Designing an antibody Fv against Rhodomicrobium ZapA

The binder covers two helical stretches of the cell division protein ZapA and the loop between them. This surface combines a hydrophobic patch with flanking lysine, arginine and aspartate side chains.

Target: MAQVSVVVNGRSFRLACRDGEEPRVQELAGEIDSLISKLKGNAKATQDDRLFLMAALVLADQLSDAQAELQRARQLVDGRAYHVIEGGAQAMQRDLSRALEAAAARVEPLPRISNGS

Starting design: VH: DVQLQESGPSLVKPSQTLSLTCSVTGDTDKLNFRSWIRKFPGNRLEYMGYVFGKVIKIYNPSLKSRISITRDTSKNQYYLDLNSVTTEDTATYYCANSKLKYWGQGTLVTVSA VL: DIVLTQSPATLSVTPGNSVSLSCRASQSIDNYLHWYQQKSHESPRLLIKYASTRESGIPSRFSGSGSGTDFTLSINSVETEDFGMYFCQQSYDDLATFGGGTKLEIK

Here is the predicted structure of the unmutated complex.
Amino acid sequence: MAQVSVVVNGRSFRLACRDGEEPRVQELAGEIDSLISKLKGNAKATQDDRLFLMAALVLADQLSDAQAELQRARQLVDGRAYHVIEGGAQAMQRDLSRALEAAAARVEPLPRISNGS
Amino acid sequence: DVQLQESGPSLVKPSQTLSLTCSVTGDTDKLNFRSWIRKFPGNRLEYMGYVFGKVIKIYNPSLKSRISITRDTSKNQYYLDLNSVTTEDTATYYCANSKLKYWGQGTLVTVSA
Amino acid sequence: DIVLTQSPATLSVTPGNSVSLSCRASQSIDNYLHWYQQKSHESPRLLIKYASTRESGIPSRFSGSGSGTDFTLSINSVETEDFGMYFCQQSYDDLATFGGGTKLEIK
Repeated sequence: MAQVSVVVNGRSFRLACRDGEEPRVQELAGEIDSLISKLKGNAKATQDDRLFLMAALVLADQLSDAQAELQRARQLVDGRAYHVIEGGAQAMQRDLSRALEAAAARVEPLPRISNGS
Repeated sequence: DVQLQESGPSLVKPSQTLSLTCSVTGDTDKLNFRSWIRKFPGNRLEYMGYVFGKVIKIYNPSLKSRISITRDTSKNQYYLDLNSVTTEDTATYYCANSKLKYWGQGTLVTVSA
Repeated sequence: DIVLTQSPATLSVTPGNSVSLSCRASQSIDNYLHWYQQKSHESPRLLIKYASTRESGIPSRFSGSGSGTDFTLSINSVETEDFGMYFCQQSYDDLATFGGGTKLEIK
């Protein structure tokens, strides 16, 4: 077990992590610190707990967007997989199960973030 | 190189919703402030509010229940909706970036029966 | 709300003379005070950021000073192109506010 110190919004935090994960934790903390700096903008009077909540909301929204984009990309792959199978109809007996298995393996859905608002 | 441009109706009737669009070019960053400001007759400026990203929003308390600022990052646009307008909402409306360095040209909206 | 009070409301000046415009904040805002110029039919133009830092492309005859509650915009040797409205704006608070403006006009 290792410890890493990170600085976010001028505050130092000591975190436990697995051995060898220190560089990754530093990198993620640096990304959060960059977002906090943008959220402060040119303003000064913002409470720390509010800044961290705002950062968390921005990151949650980005995650939701990325999952939605992934879902759309999976739907496009499913459409292309059906087109490939249909275009191969004349050779369908020989190659059909291979194309369907390849298409099915490519179209496994990823979990999506449910919007409970 | 950053440019902002307001679009929308120039005349709105009392009690209706004023809806404006700001189109941005030269800045595709999704994690920045997008602001609305208005200038009343008599040269008084009022900061109306902002959106940061899509979810972080601050509204002027004088407008609280009437204002909504939203953003479509895929179109690089953001929007102002001001409900239940009166003649006192007659103003030139500006969109601006986070540091209020780049401003749109402004659009005059008249609220009149 | 942080209130910014600008004075005078109108300032008449002969080109070539120097002027100072005042902005007073209702509470300390450190150096989070910015100055804008707005000419007729134009959008506001950022002149000075953070009380004293001139924005790129702004003539050196414009300068800003002050901190806390009292701020000054100085225009050394006013030119005819300088006439118009001047506003201060604070960014200390999450919600920006503007001063009431000073109109700079030809005497």

Binder residues are marked HC (heavy chain) or LC (light chain), and unmarked residues are ZapA's. Numbering runs sequentially along each chain. All structures and outcomes here are computed from models of the interface, not measured. Each mutant is compared with the baseline, the best design so far.

1. HC L to N at position 31 comes with LC Y to W at position 32. The leucine grazes L35, K38, V58 and Q62; the tyrosine rests against N42, A43 and K44. The mutant is expected to be a stronger binder and becomes the baseline. HC N31 settles against L35, LC W32 covers A43 and K44, and N42 trades its light-chain partners for HC F33. Either edit could be responsible.

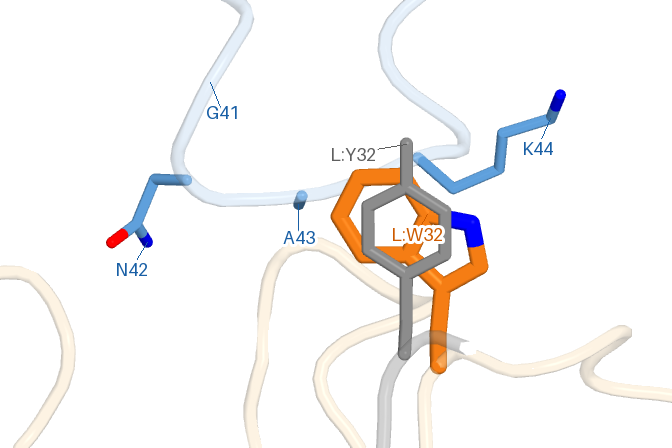
LC Y to W at position 32 beside G41 to K44, with old side chains gray, new ones orange and target residues blue. Throughout, dashed lines are the polar contacts of just the one model drawn; the description keeps to bonds found in a majority of the models.

2. The edits are HC N to L at position 31, Y to I at 50 and I to R at 56, plus LC W to S at 32. The old residues touch, respectively, L35; M54 (lightly); M54, L57 and V58; and A43 and K44. Predicted binding diminishes sharply. The binder shifts, HC R56 keeps only M54, and LC S32 scarcely reaches K44. Lost hydrophobic coverage is a likely cause.

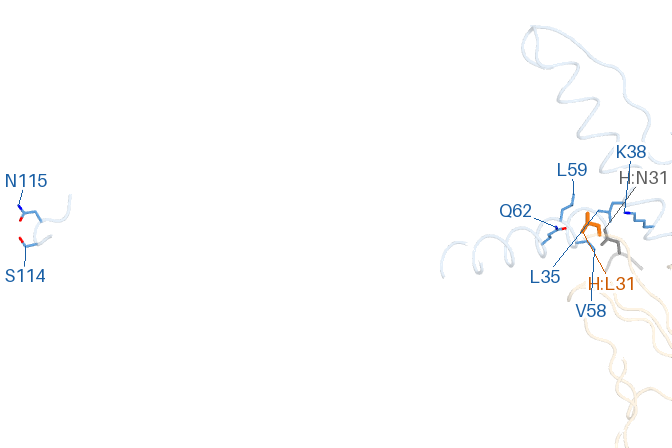
HC N to L at position 31, with L35, K38, V58 and Q62.

3. HC takes N to Y at position 31 (on L35), F to L at 33 (on L39 and N42) and V to I at 55 (on L57 and D61). LC takes Y to W at 92, which lies along K44 and A45 and hydrogen-bonds to them, backbone to backbone. This mutant underperforms badly in silico. HC Y31 gains a hydrogen bond to D65 but leaves L35, and HC L33 loses L39, suggesting that new polar contacts cannot replace that packing.

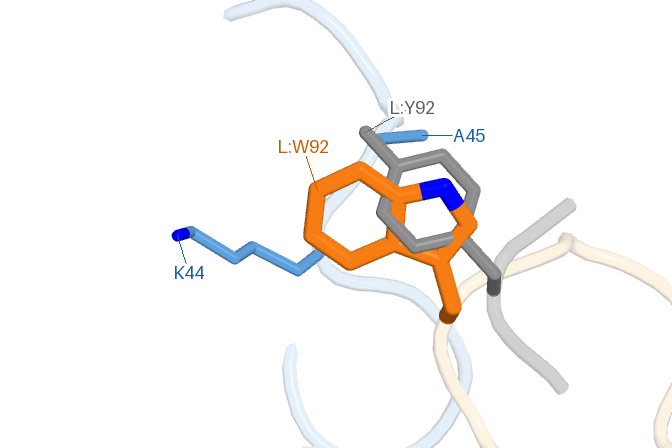
LC Y to W at position 92, with K44 and A45.

4. Here HC has F to M at position 52 (on L35, K38, L39 and V58) and S to T at 98 (brushing N42). LC has Y to F at 92 (on K44 and A45) and D to E at 94 (brushing A43 and T46). The set is predicted to be neutral. HC M52 retains only L39, while LC F92 preserves the tyrosine's contacts and LC E94 forms a salt bridge with R50. Gains and losses may cancel.

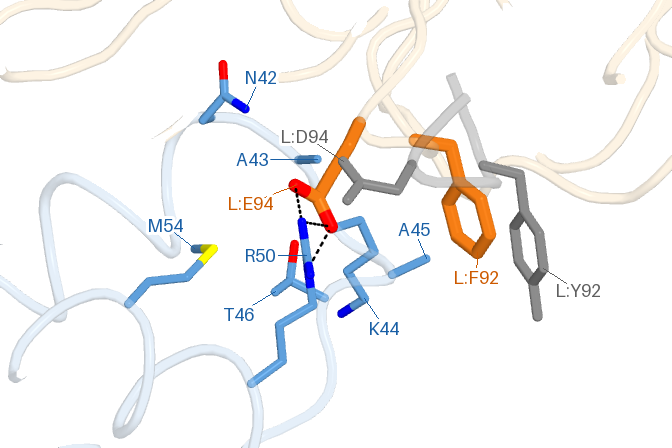
LC Y to F at position 92 and D to E at 94, with N42 to T46 and R50.

5. HC V to G at position 55 alters a contact with L57 and D61, and LC Y to D at 92 one with K44 and A45. The pair is predicted to be strongly deleterious. No reliable binding mode emerges, so the explanation is tentative: both edits remove nonpolar surface, and glycine may also loosen the loop.

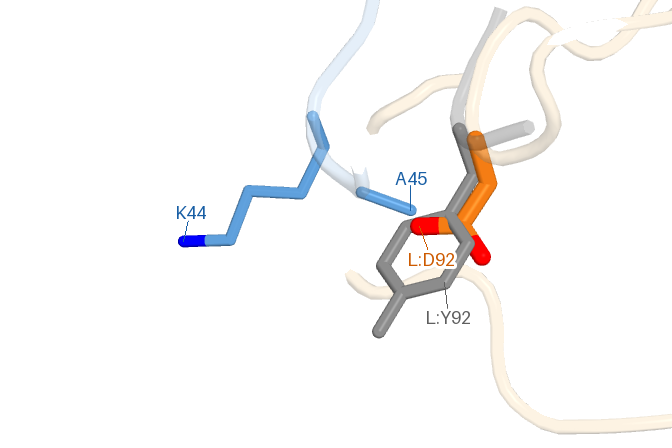
LC Y to D at position 92, laid onto the baseline pose beside K44 and A45.

6. Both edits are in HC: D to L at position 29, the salt-bridge partner of K38, and S to K at 98, which skims N42. A much weaker binder is expected. HC L29 makes no lasting contact and HC K98 only grazes A43. Losing the salt bridge while adding positive charge near a lysine-rich stretch probably hurts.

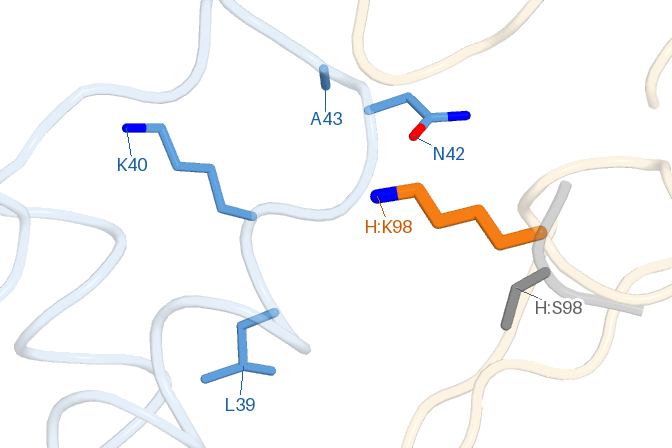
HC S to K at position 98, with L39, K40, N42 and A43.

7. HC D to T at position 29 (paired with K38) and I to L at 56 (on M54, L57 and V58) join LC Y to I at 92 (on K44 and A45) and D to P at 93 (grazing A43 and A45). In silico, the mutant underperforms by a wide margin. Its placement is too uncertain to read contacts, though threonine cannot form the salt bridge and proline could distort the loop.

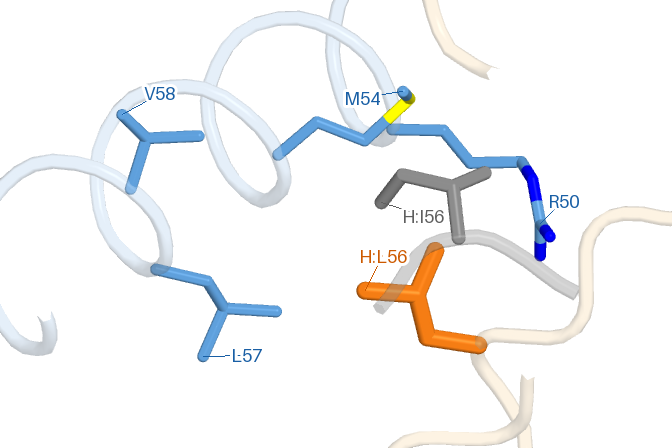
HC I to L at position 56, with R50, M54, L57 and V58.

8. LC S to G at position 91 and Y to L at 92 change neighbors that both hydrogen-bond to the backbone of K44, the tyrosine also to A45. Together they are predicted to diminish binding. The pose moves, LC G91 loses its bond and LC L92 holds only K44. Backbone pairing evidently may depend on the side chains that shape the loop.

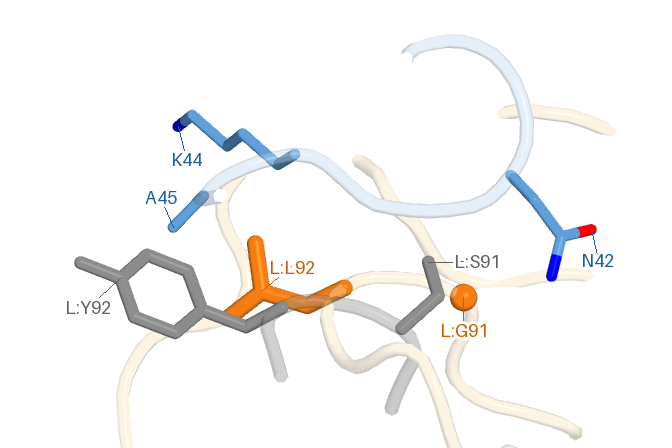
LC S to G at position 91 and Y to L at 92, with N42, K44 and A45.

9. Next come HC S to F at position 98, in faint contact with N42, and LC S to N at 91, backbone-bonded to K44. Predicted binding is essentially unchanged, and the baseline stays. HC F98 leans on G41, LC N91 hydrogen-bonds to that residue's backbone, and LC Y92 swaps its A45 bond for one with A43. This looks like an even exchange.

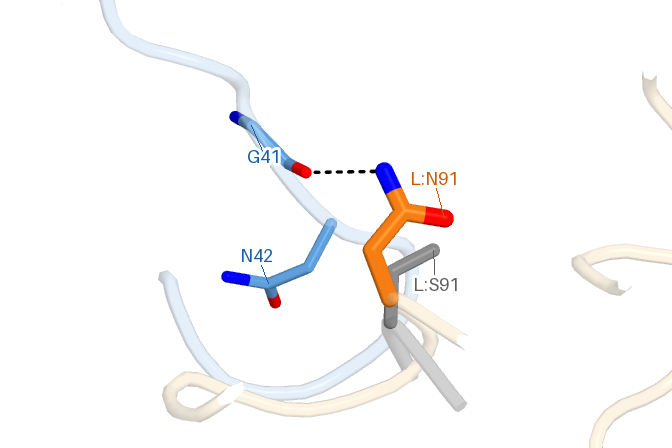
LC S to N at position 91, with G41 and N42.

10. HC N to R at position 31 replaces the residue against L35, and LC Y to W at 92 the ring against K44 and A45. The mutant is expected to be a weaker binder. LC W92 keeps those contacts, while HC R31 leaves L35 for salt bridges with D61 and D65. HC K54 already engages these aspartates, so another cation may add little.

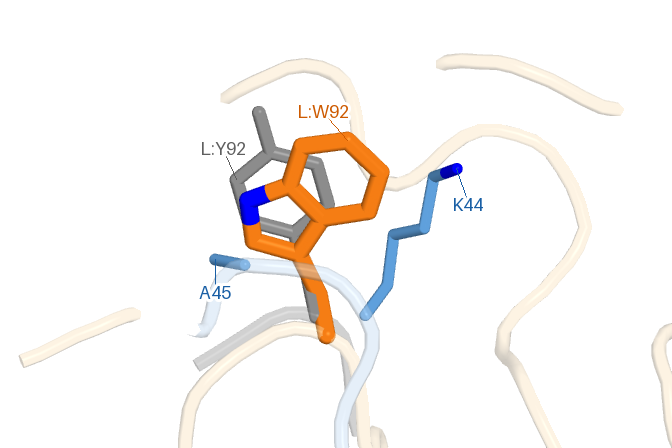
LC Y to W at position 92, beside K44 and A45.

11. HC N to T at position 31 (on L35) is paired with HC F to V at 33 (on L39 and N42). The combination is predicted to be deleterious. HC T31 gains V58, Q62 and a hydrogen bond to K38, and HC V33 touches K38 and L39. However, the binder shifts, parting HC V55 from L57 and HC V56's place in the patch is disturbed as the isoleucine leaves V58, which may outweigh the gains.

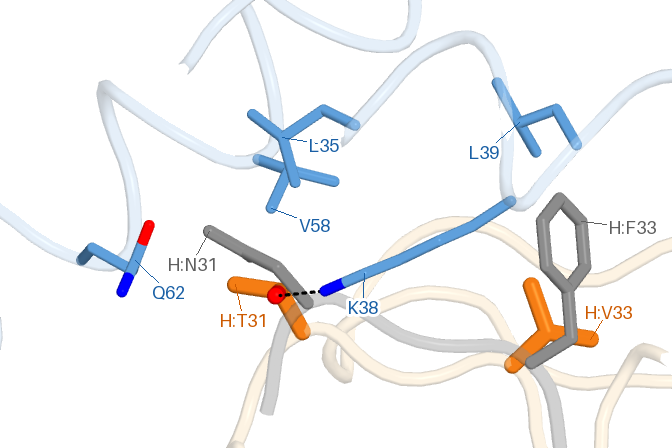
HC N to T at position 31 and F to V at 33, with the old binder laid onto the new pose beside L35, K38, L39, V58 and Q62.

12. This mutant carries HC N to Y at position 31 (on L35), Y to E at 50 (skimming M54) and F to W at 52 (on L35, K38, L39 and V58), with LC Y to R at 92 (on K44 and A45). It is expected to bind far more weakly. The model finds no convincing placement; larger rings may crowd the helix, and arginine may repel K44.

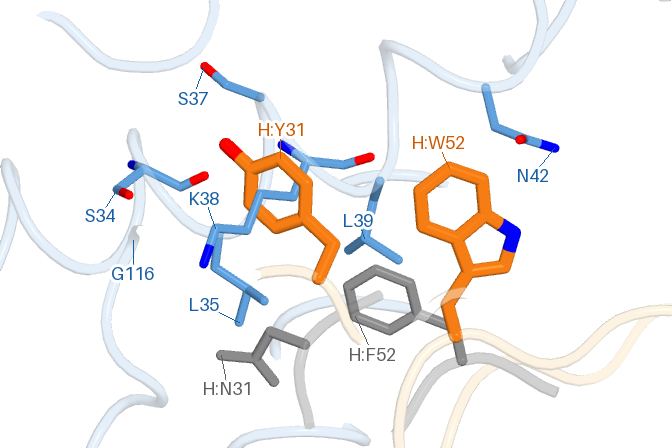
HC N to Y at position 31 and F to W at 52, laid onto the baseline pose near L35, K38 and L39.

13. HC K to H at position 30, which has no stable contact, accompanies HC I to W at 56, which covers M54, L57 and V58. The mutant underperforms in silico. HC H30 stays unengaged, while HC W56 reaches R50 and L53 but gives up V58, and HC F52 loses K38. The indole may be too bulky here.

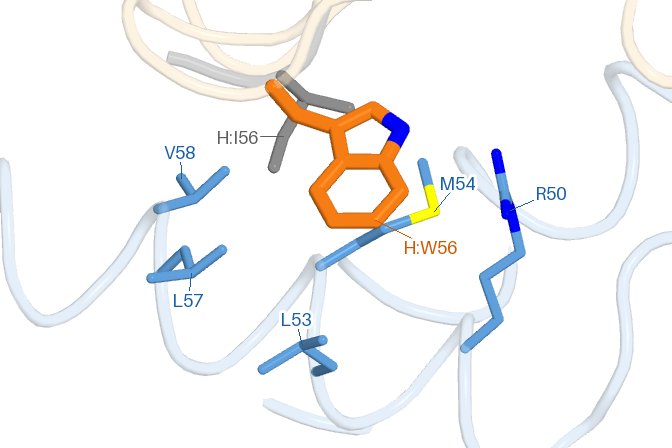
HC I to W at position 56, with R50, L53, M54, L57 and V58.

14. HC receives K to F at position 30 (unengaged) and F to L at 33 (on L39 and N42); LC receives Y to Q at 50 (grazing G41) and Y to L at 92 (on K44 and A45). The predicted effect is severely deleterious. HC L33 loses N42, and LC L92 touches K44 without either backbone bond. Removing these rings likely loosens the hold on the target loop.

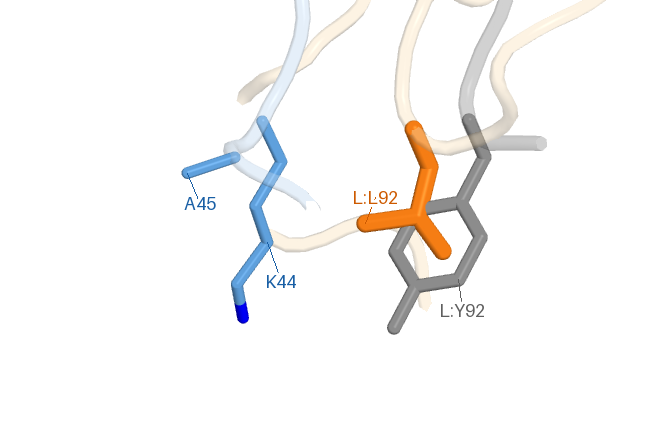
LC Y to L at position 92, with K44 and A45.

15. LC N to D at position 31, which makes no persistent contact, comes with LC D to E at 94, which brushes A43 and T46. The pair is predicted to boost binding and forms the new baseline. The longer LC E94 lies against A43 and bridges to R50, as in mutant 4. LC D31 remains unengaged, though its charge may suit this basic region.

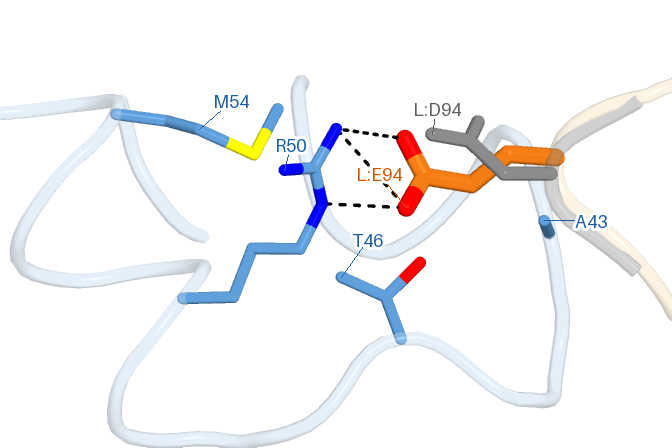
LC D to E at position 94, with A43, T46, R50 and M54.

16. The edits are HC N to T at position 32 (unengaged), I to V at 56 (on M54, L57 and V58) and K to Q at 99 (grazing G41), plus LC I to V at 29 (unengaged). The mutant outperforms the baseline in silico and is kept. HC Q99 hydrogen-bonds to the G41 backbone, and LC W32 gains G41, although HC V56 touches only M54. A better fit around G41, with less positive charge, may explain the gain.

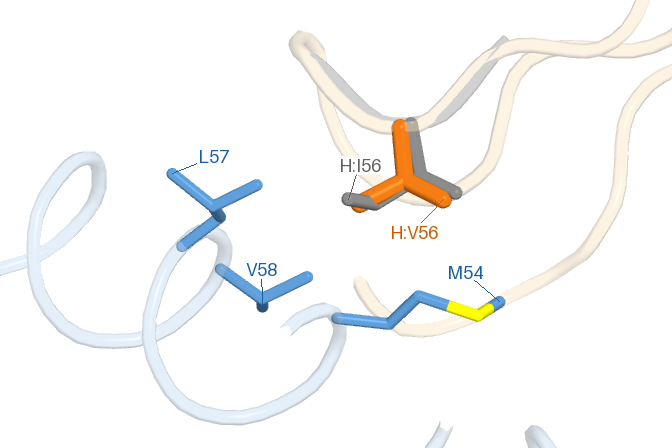
HC I to V at position 56, with M54, L57 and V58.

The best design combines the edits of mutants 1, 15 and 16 and is expected to be a much stronger binder than the start, with a confidently modelled interface.

Final design: VH: DVQLQESGPSLVKPSQTLSLTCSVTGDTDKNTFRSWIRKFPGNRLEYMGYVFGKVVKIYNPSLKSRISITRDTSKNQYYLDLNSVTTEDTATYYCANSQLKYWGQGTLVTVSA VL: DIVLTQSPATLSVTPGNSVSLSCRASQSVDDWLHWYQQKSHESPRLLIKYASTRESGIPSRFSGSGSGTDFTLSINSVETEDFGMYFCQQSYDELATFGGGTKLEIK

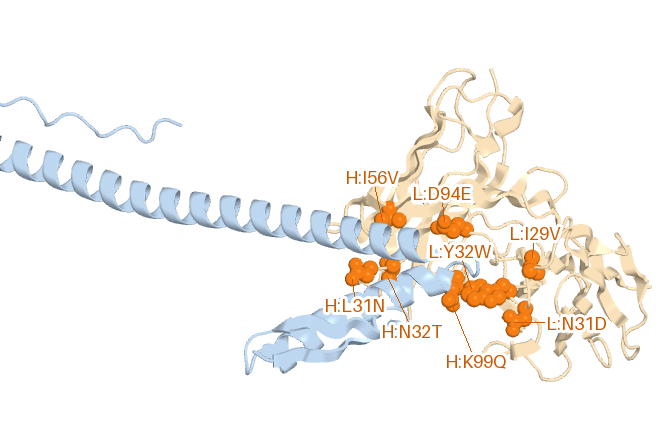
The final complex, with ZapA pale blue, the binder pale orange and side chains that differ from the start as orange spheres.

Because edits came in groups, individual preferences are inferences. On the helices, the predictions favor aromatic HC F33 and F52 over L39 and its neighbors, compact hydrophobes at HC 55 and 56 against L57 and M54, and a small polar HC N31 by L35 and Q62. On the G41 to A45 stretch, they favor LC W32, a neutral hydrogen-bonding HC Q99, and backbone pairing through LC S91 and a tyrosine-like ring at LC 92. Charges should be complementary: HC D29 with K38, HC K54 with D61 and D65, LC D30 with K44, and LC E94 with R50. The predictions disfavor bulky residues at HC 31 and 56, stripping the rings from HC 33 or LC 92, and losing the acid at HC 29.